Biochemist: The target is 8-oxo-dGTP diphosphatase, an enzyme that breaks down an oxidized nucleotide. Its sequence is: MILVSAAIIRNTAGEILICQRGAGGSCAFLWEFPGGKQEAGETAADCLVRECREELGIEIDIVALIEQTSYTYPDNKIGLSFFAAQITGGVPQKSVHQEILWVRPAELLQYQFCPADTEIVGRLAQGE

The starting design is a 75-residue helical minibinder: QEKMSDKDFEEALQYQLDELEEMIKNGSSIKILGQVYKIAQMLMAEFVKQGGKSKKAIEIYEKLKKEYEEAEKNQ

In silico complex, binder last:
Amino acid sequence: MILVSAAIIRNTAGEILICQRGAGGSCAFLWEFPGGKQEAGETAADCLVRECREELGIEIDIVALIEQTSYTYPDNKIGLSFFAAQITGGVPQKSVHQEILWVRPAELLQYQFCPADTEIVGRLAQGE
Amino acid sequence: QEKMSDKDFEEALQYQLDELEEMIKNGSSIKILGQVYKIAQMLMAEFVKQGGKSKKAIEIYEKLKKEYEEAEKNQ
């Protein structure tokens, strides 16, 4: 099972950072939350700090685990951990993503997310 | 990852077509349908850029475009 960590990052206005994937695989150009695959020897938190630094050029603090779930694709199963996080340094920059946006939680349902994110998107849109 | 096979494009475009058709059936707003169409356009632009050859990918895209345009006219 592949382990993936994702960050739910809010700004002071309560908006959530979302990222549009570039080309690659069946989720090309779909929306997702910042994060990635956990590497050997990393904690989930280490993974998320590294990924946000690499992908967005930001430093983050992990606030809390929000949800753990799994998703089964035809060829594999992914374990997903979603963490509440705060930016402590930097401003999000596009580097690997097609686009990045700050969106209000109620507006999340207007975007097409990767299938694995459907449940957390619904919860966030409801104010959780 | 930037590299996608013809099969990858076919699958990604089929996913968008299926989503569009479900959203139309469920009465989704043209704004939401437009997000699907925008992603399909990005897929086709990348398909052309990478020298894609799949006629199936093109057919899926053309069907998606036709269905979006019909929905736009009716809303």

Where does it sit?

Structural biologist: Across two target stretches, A23 to L30 and Q110 to P115, also touching Q20 and Q98. Every structure and binding outcome here is computed, and none is measured.

Biochemist: Each round builds on the best design so far and is compared with it. How does M4P affect the favourability of binding?

Structural biologist: Predicted favourability goes down. Binder M4, in the opening loop, rests against target A23, G24 and A28. The variant cannot be placed reliably, perhaps because proline stiffens the loop and lacks methionine's reach.

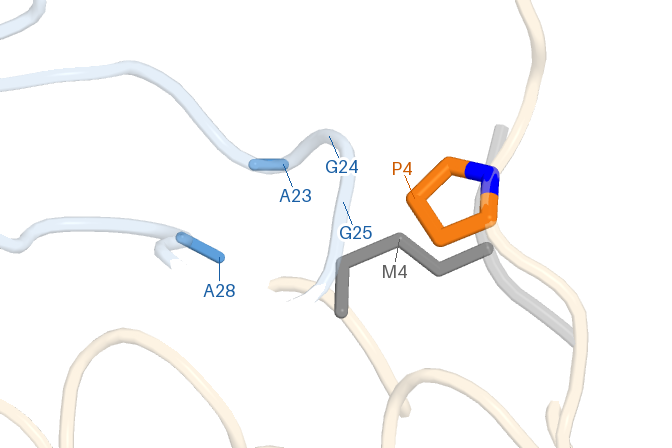
M4P, with the old side chain gray, the new one orange, and target A23, G24, G25 and A28 blue. Only one of the repeated predictions is pictured each time, with dashes for its possible hydrogen bonds; the description keeps to bonds found in a majority of the models.

Biochemist: Does the variant with A12E, Y15K and V36I retain less affinity?

Structural biologist: Yes, far less is predicted, and its position is uncertain. In the binder's first helix, Y15 lies against target L30 and P115, while binder A12 and V36 graze target S26 and Q112, respectively. Replacing a ring with a charge beside nonpolar residues may hurt, but no substitution is isolated.

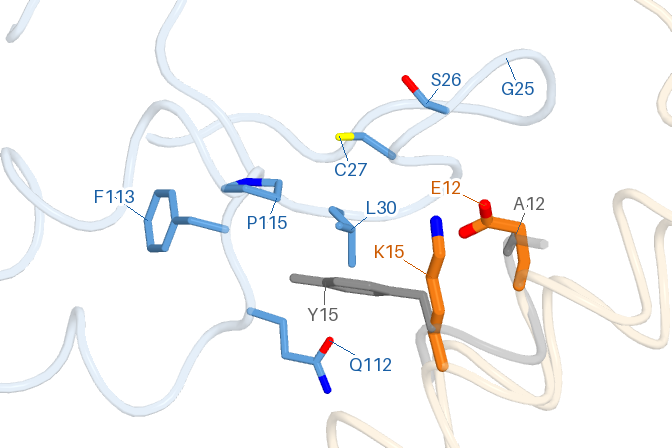
Y15K and A12E near target S26, L30 and P115.

Biochemist: How does binding shift, if at all, with Y15L, E19S and L43Y?

Structural biologist: It shifts downward in the prediction, with no dependable placement. Binder Y15 loses its ring, and E19, which brushes target Q112, is shortened. In the second helix, L43 meets target F29, where tyrosine may be too bulky.

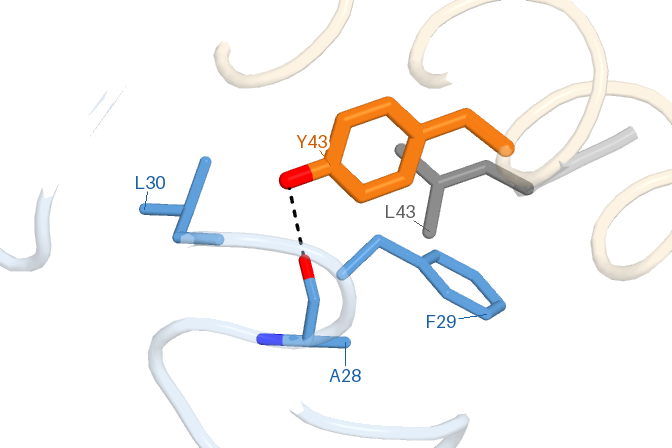
L43Y beside target A28, F29 and L30.

Biochemist: Is E2W with I39L expected to enhance or reduce affinity?

Structural biologist: It is expected to reduce it greatly. Binder E2 skims target A23, while second-helix I39 sits against target F29 and Q112. Leucine's different branching might fit poorly, but the variant gives no trustworthy arrangement to inspect.

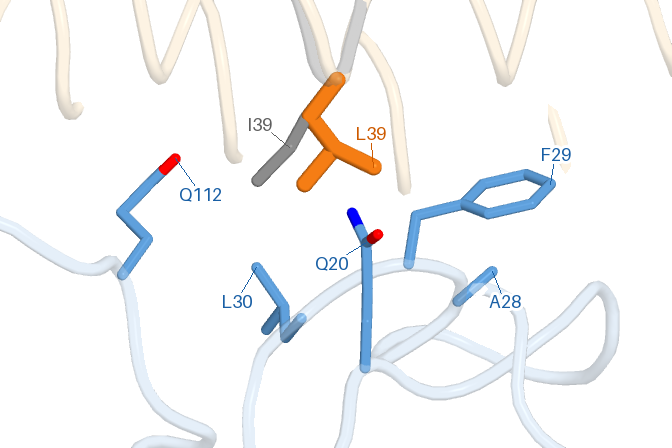
I39L, overlaid on the earlier design's pose, near target F29 and Q112.

Biochemist: I only have budget for improvements. Do E19F, M42L and L64I together qualify?

Structural biologist: They qualify; predicted binding goes up, and all three carry forward. Binder F19 packs against target Q112, which glutamate only brushed, plausibly because a ring offers the amide a broad face. Binder L42 keeps methionine's contacts with target F29 and Q98 but loses Q20. Position 64, in the third helix, makes no steady contact either way. Individual credit is unclear.

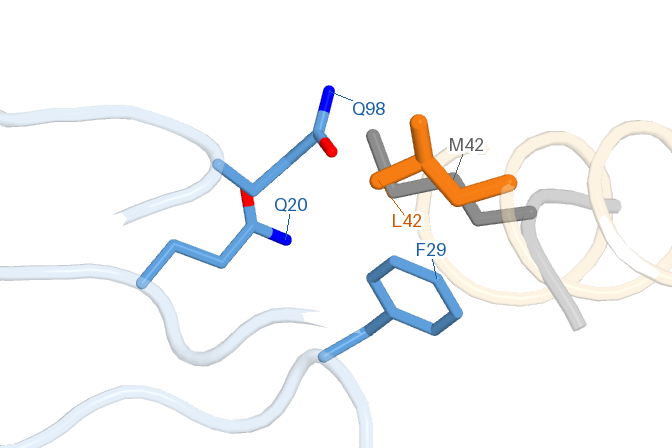
M42L beside target Q20, F29 and Q98.

Biochemist: With K31N and E46M, does the binder still hold on as well?

Structural biologist: No, it is predicted to hold far less well, with no settled position. Binder K31 touches target Q110, and E46 lies against target A23 and F29. Shortening one and removing both charges may disturb opposite ends of the second helix.

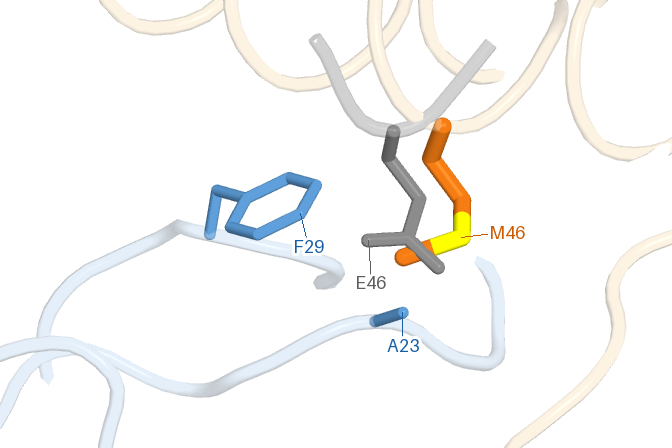
E46M beside target A23 and F29.

Biochemist: What do Q1N, I32V and Q35I do to the favourability of binding?

Structural biologist: Computed favourability falls. Binder Q1 only grazed target A23, whereas N1 touches G22 and A23, and both N1 and the binder's E2 backbone hydrogen-bond to A23's backbone. Binder positions 32 and 35 still meet target Q110 and Y111, respectively. These contacts don't explain the decline.

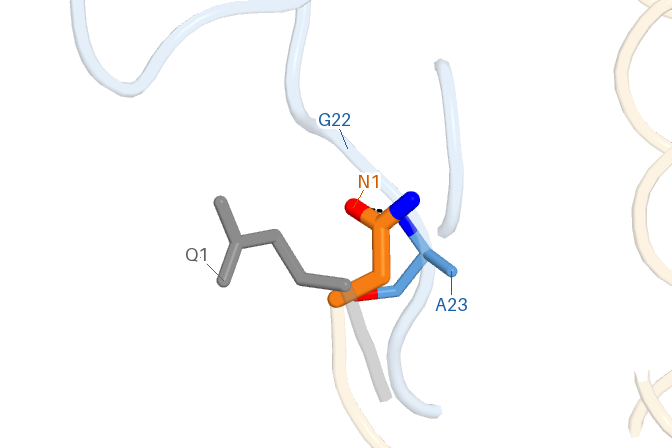
Q1N beside target G22 and A23.

Biochemist: Do Q16L, Q35M and L43P leave less affinity?

Structural biologist: Yes, much less is predicted, and the docking is unreliable. Leucine cannot make binder Q16's side-chain hydrogen bond to target Q112, and Q35M alters the residue facing target Y111. Proline may also distort the helix where binder L43 meets target F29.

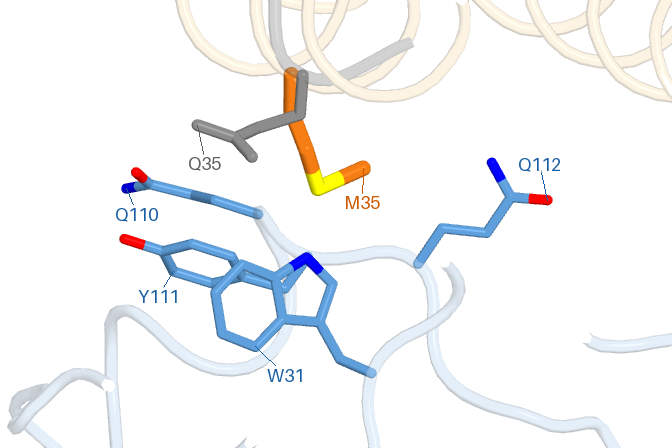
Q35M, overlaid on the earlier design's pose, near target W31 and Y111.

Biochemist: Which way does binding shift with E2R and I39L?

Structural biologist: Sharply downward in the prediction, leaving no credible pose. Beforehand, binder E2 rests on target G24, and I39 lightly touches target Q20, F29, L30 and Q112. Both I39L variants fare badly, which casts suspicion on leucine, though both also change position 2.

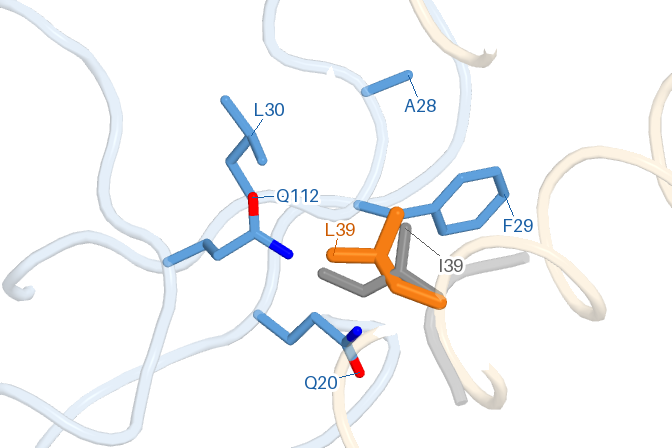
I39L among target Q20, F29, L30 and Q112.

Biochemist: Should Q1N with D8E be affinity-enhancing or affinity-reducing?

Structural biologist: It is expected to be enhancing, and both are kept. Binder N1 and the E2 backbone again gain hydrogen bonds to target A23's backbone; the shorter amide may suit this loop. Binder E8 just reaches target G25, whereas D8 had no steady contact. Either substitution could contribute.

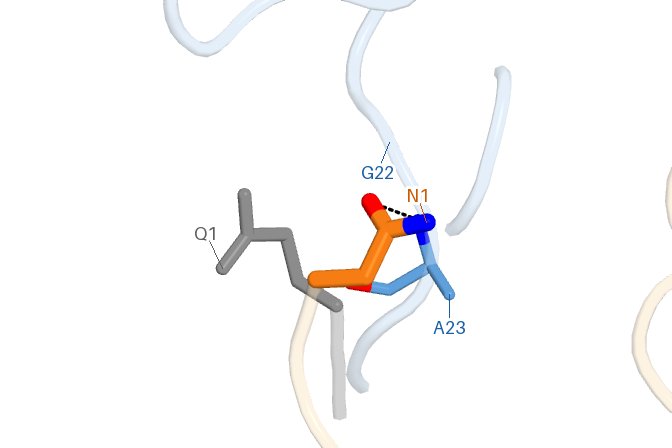
Q1N with target G22 and A23.

Biochemist: Does Y15A with L42F earn a place in my budget?

Structural biologist: It doesn't; predicted binding goes down. Binder Y15 now leans on target Q112, and alanine loses that contact. Binder F42 adds target Q20 to F29 and Q98, and binder I39 settles against target L30. Those gains may not repay the missing tyrosine, or phenylalanine may itself fit less well.

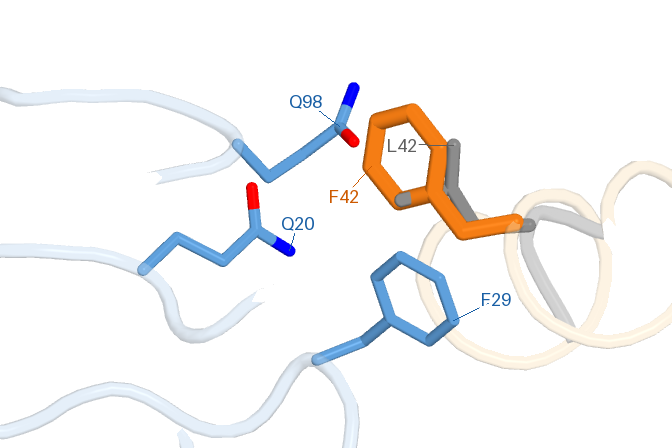
L42F beside target Q20, F29 and Q98.

Biochemist: Does the Q35I variant hold on as well as before?

Structural biologist: No, its modelled hold is weaker. Binder Q35 lightly touches target Q110 and Y111, while isoleucine only grazes Q110. A longer, polar side chain seems better suited here, which may explain the earlier decline involving Q35I.

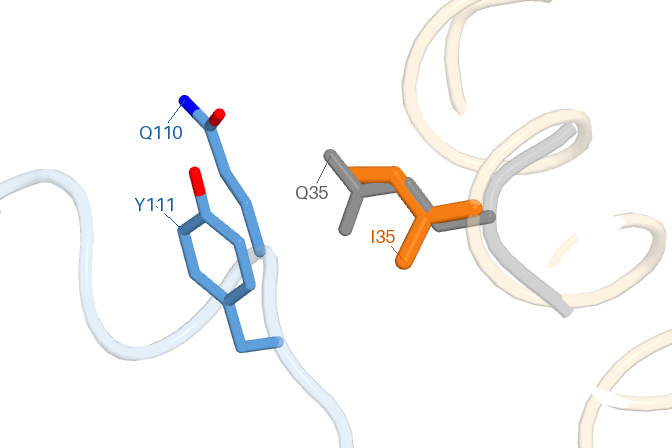
Q35I beside target Q110 and Y111.

Biochemist: How does the favourability of binding respond to K31E and L42I?

Structural biologist: It drops steeply in the prediction, and the binder's placement becomes doubtful. K31E reverses a charge near target Q110. L42I moves a branch closer to the helix backbone, possibly spoiling the fit against target F29 and Q98. Their effects can't be separated.

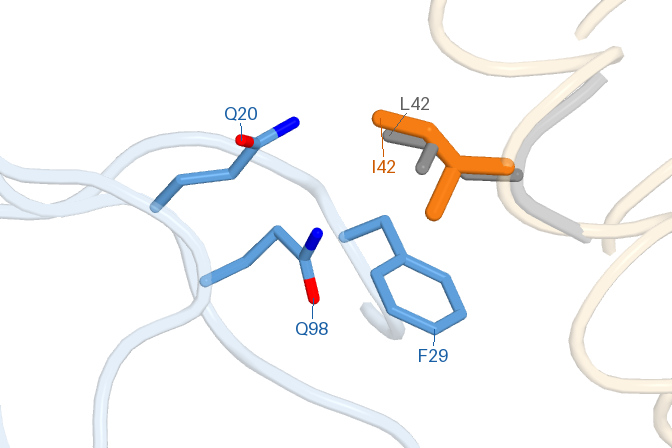
L42I beside target Q20, F29 and Q98.

Biochemist: Is less affinity retained with E8M and L43T?

Structural biologist: Yes, less is predicted. Binder M8 loses the touch on target G25, and the small, polar T43 only skims target A28 and F29, where leucine packed against F29. Binder Y15 gains contact with target L30 and hydrogen bonds to Q112 and F113. However, the bonds to target A23 disappear, as does binder Q16's bond to target Q112, perhaps outweighing that gain.

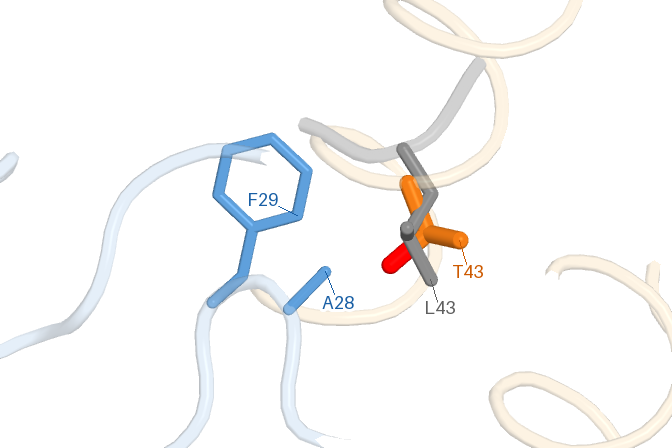
L43T beside target A28 and F29.

Biochemist: How does binding shift with E2S and I39R?

Structural biologist: Predicted binding shifts upward, and both carry forward. Where binder I39 made only glancing contacts, R39 lies against target F29 and L30 and hydrogen-bonds to the backbone of S26 and A28. Arginine's long stem can pack while its tip donates to carbonyls. Binder S2 touches target A23, but the hydrogen bonds from positions 1 and 2 are lost. Arginine plausibly compensates, although it isn't tested alone.

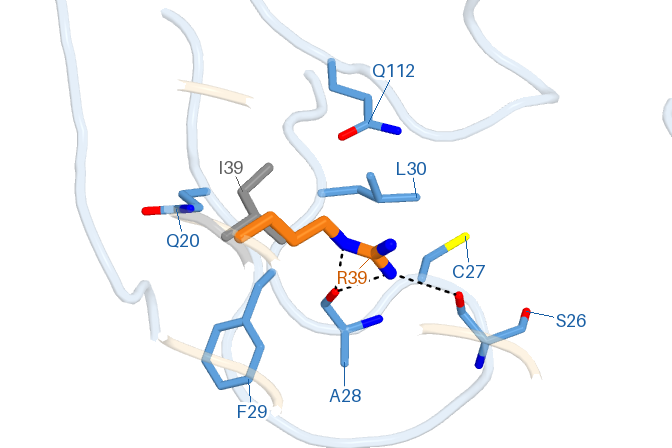
I39R among target S26, A28, F29 and L30.

Biochemist: Is I32V alone expected to enhance or reduce affinity?

Structural biologist: It is expected to enhance it, so it stays. Both side chains rest against target Q110 from the binder's second helix. Valine is smaller, but the contacts don't reveal why it helps.

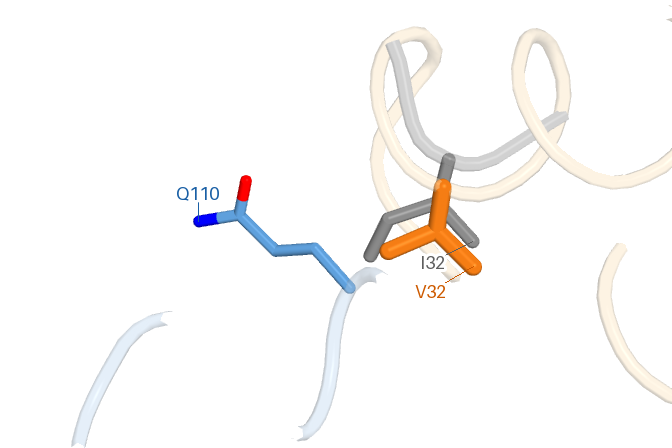
I32V beside target Q110.

Biochemist: Does Q16L with R39M qualify for my budget?

Structural biologist: It doesn't; predicted binding falls a long way, with no reliable pose. Neither new side chain can reproduce the hydrogen bonds from binder Q16 to target Q112, or from binder R39 to target S26 and A28. Either loss could matter.

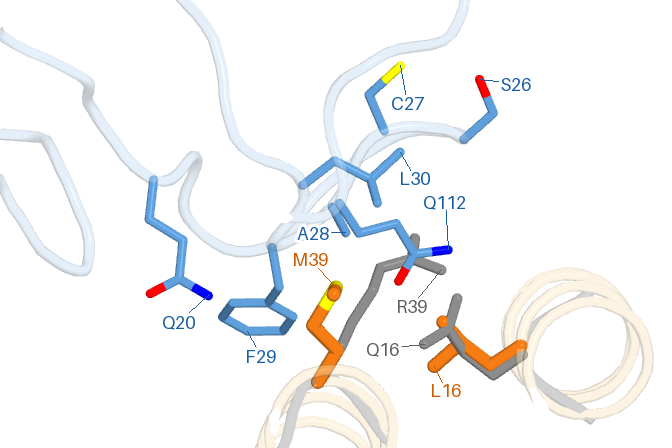
R39M and Q16L, overlaid on the earlier design's pose, near target S26, A28 and Q112.

Biochemist: Does the K3L variant still hold the target as well?

Structural biologist: No, it is predicted to hold less well. Neither residue at binder position 3 contacts the target steadily, but neighbouring S2 loses its contact with target A23, suggesting an indirect effect on the loop.

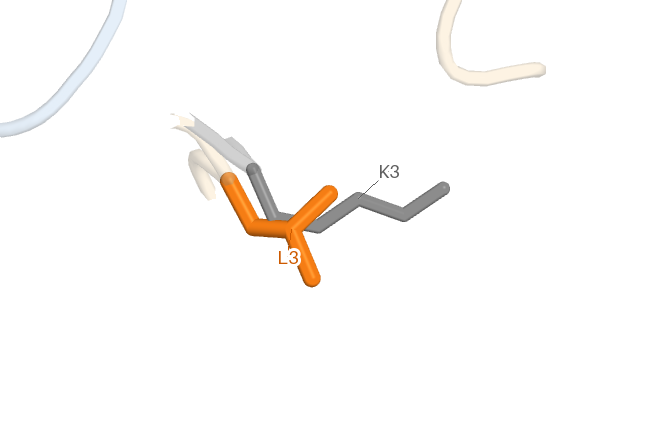
K3L, with no target residue close enough to draw.

Biochemist: Which design is best overall?

Structural biologist: The one carrying Q1N, E2S, D8E, E19F, I32V, I39R, M42L and L64I. Its predicted binding is far better than the starting design's, and its interface is confidently modelled: NSKMSDKEFEEALQYQLDFLEEMIKNGSSIKVLGQVYKRAQLLMAEFVKQGGKSKKAIEIYEKIKKEYEEAEKNQ

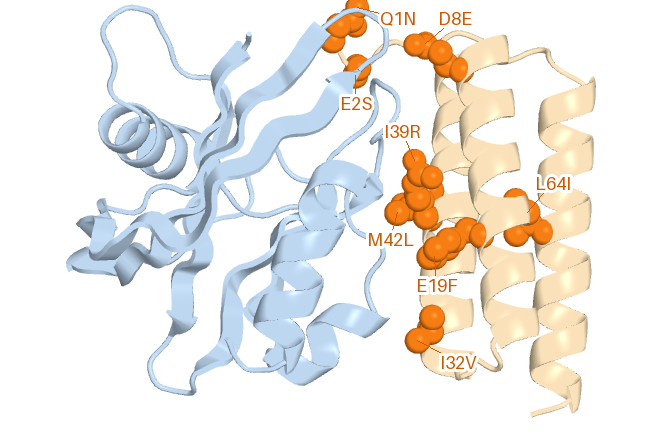
The final complex, with the target pale blue, the binder pale orange and the substituted side chains as orange spheres.

Biochemist: What does this target want from a binder?

Structural biologist: The predictions favor surrounding target F29 with leucines at binder positions 42 and 43, glutamate at 46, and an arginine at 39 that also bonds to the target's loop backbone. At target Q112, they favor a hydrogen-bonding amide at binder position 16 and an aromatic ring at 19. Binder K31 and a small, nonpolar V32 meet target Q110, polar Q35 meets target Y111, and flexible M4 covers the loop around target A23.

They disfavor M4P, Q35I and K3L individually. Combinations containing I39L, or replacing binder Y15, Q16, K31, L43 or E46, also fare worse, as do those replacing the new R39 or L42, though no single substitution among them can be blamed.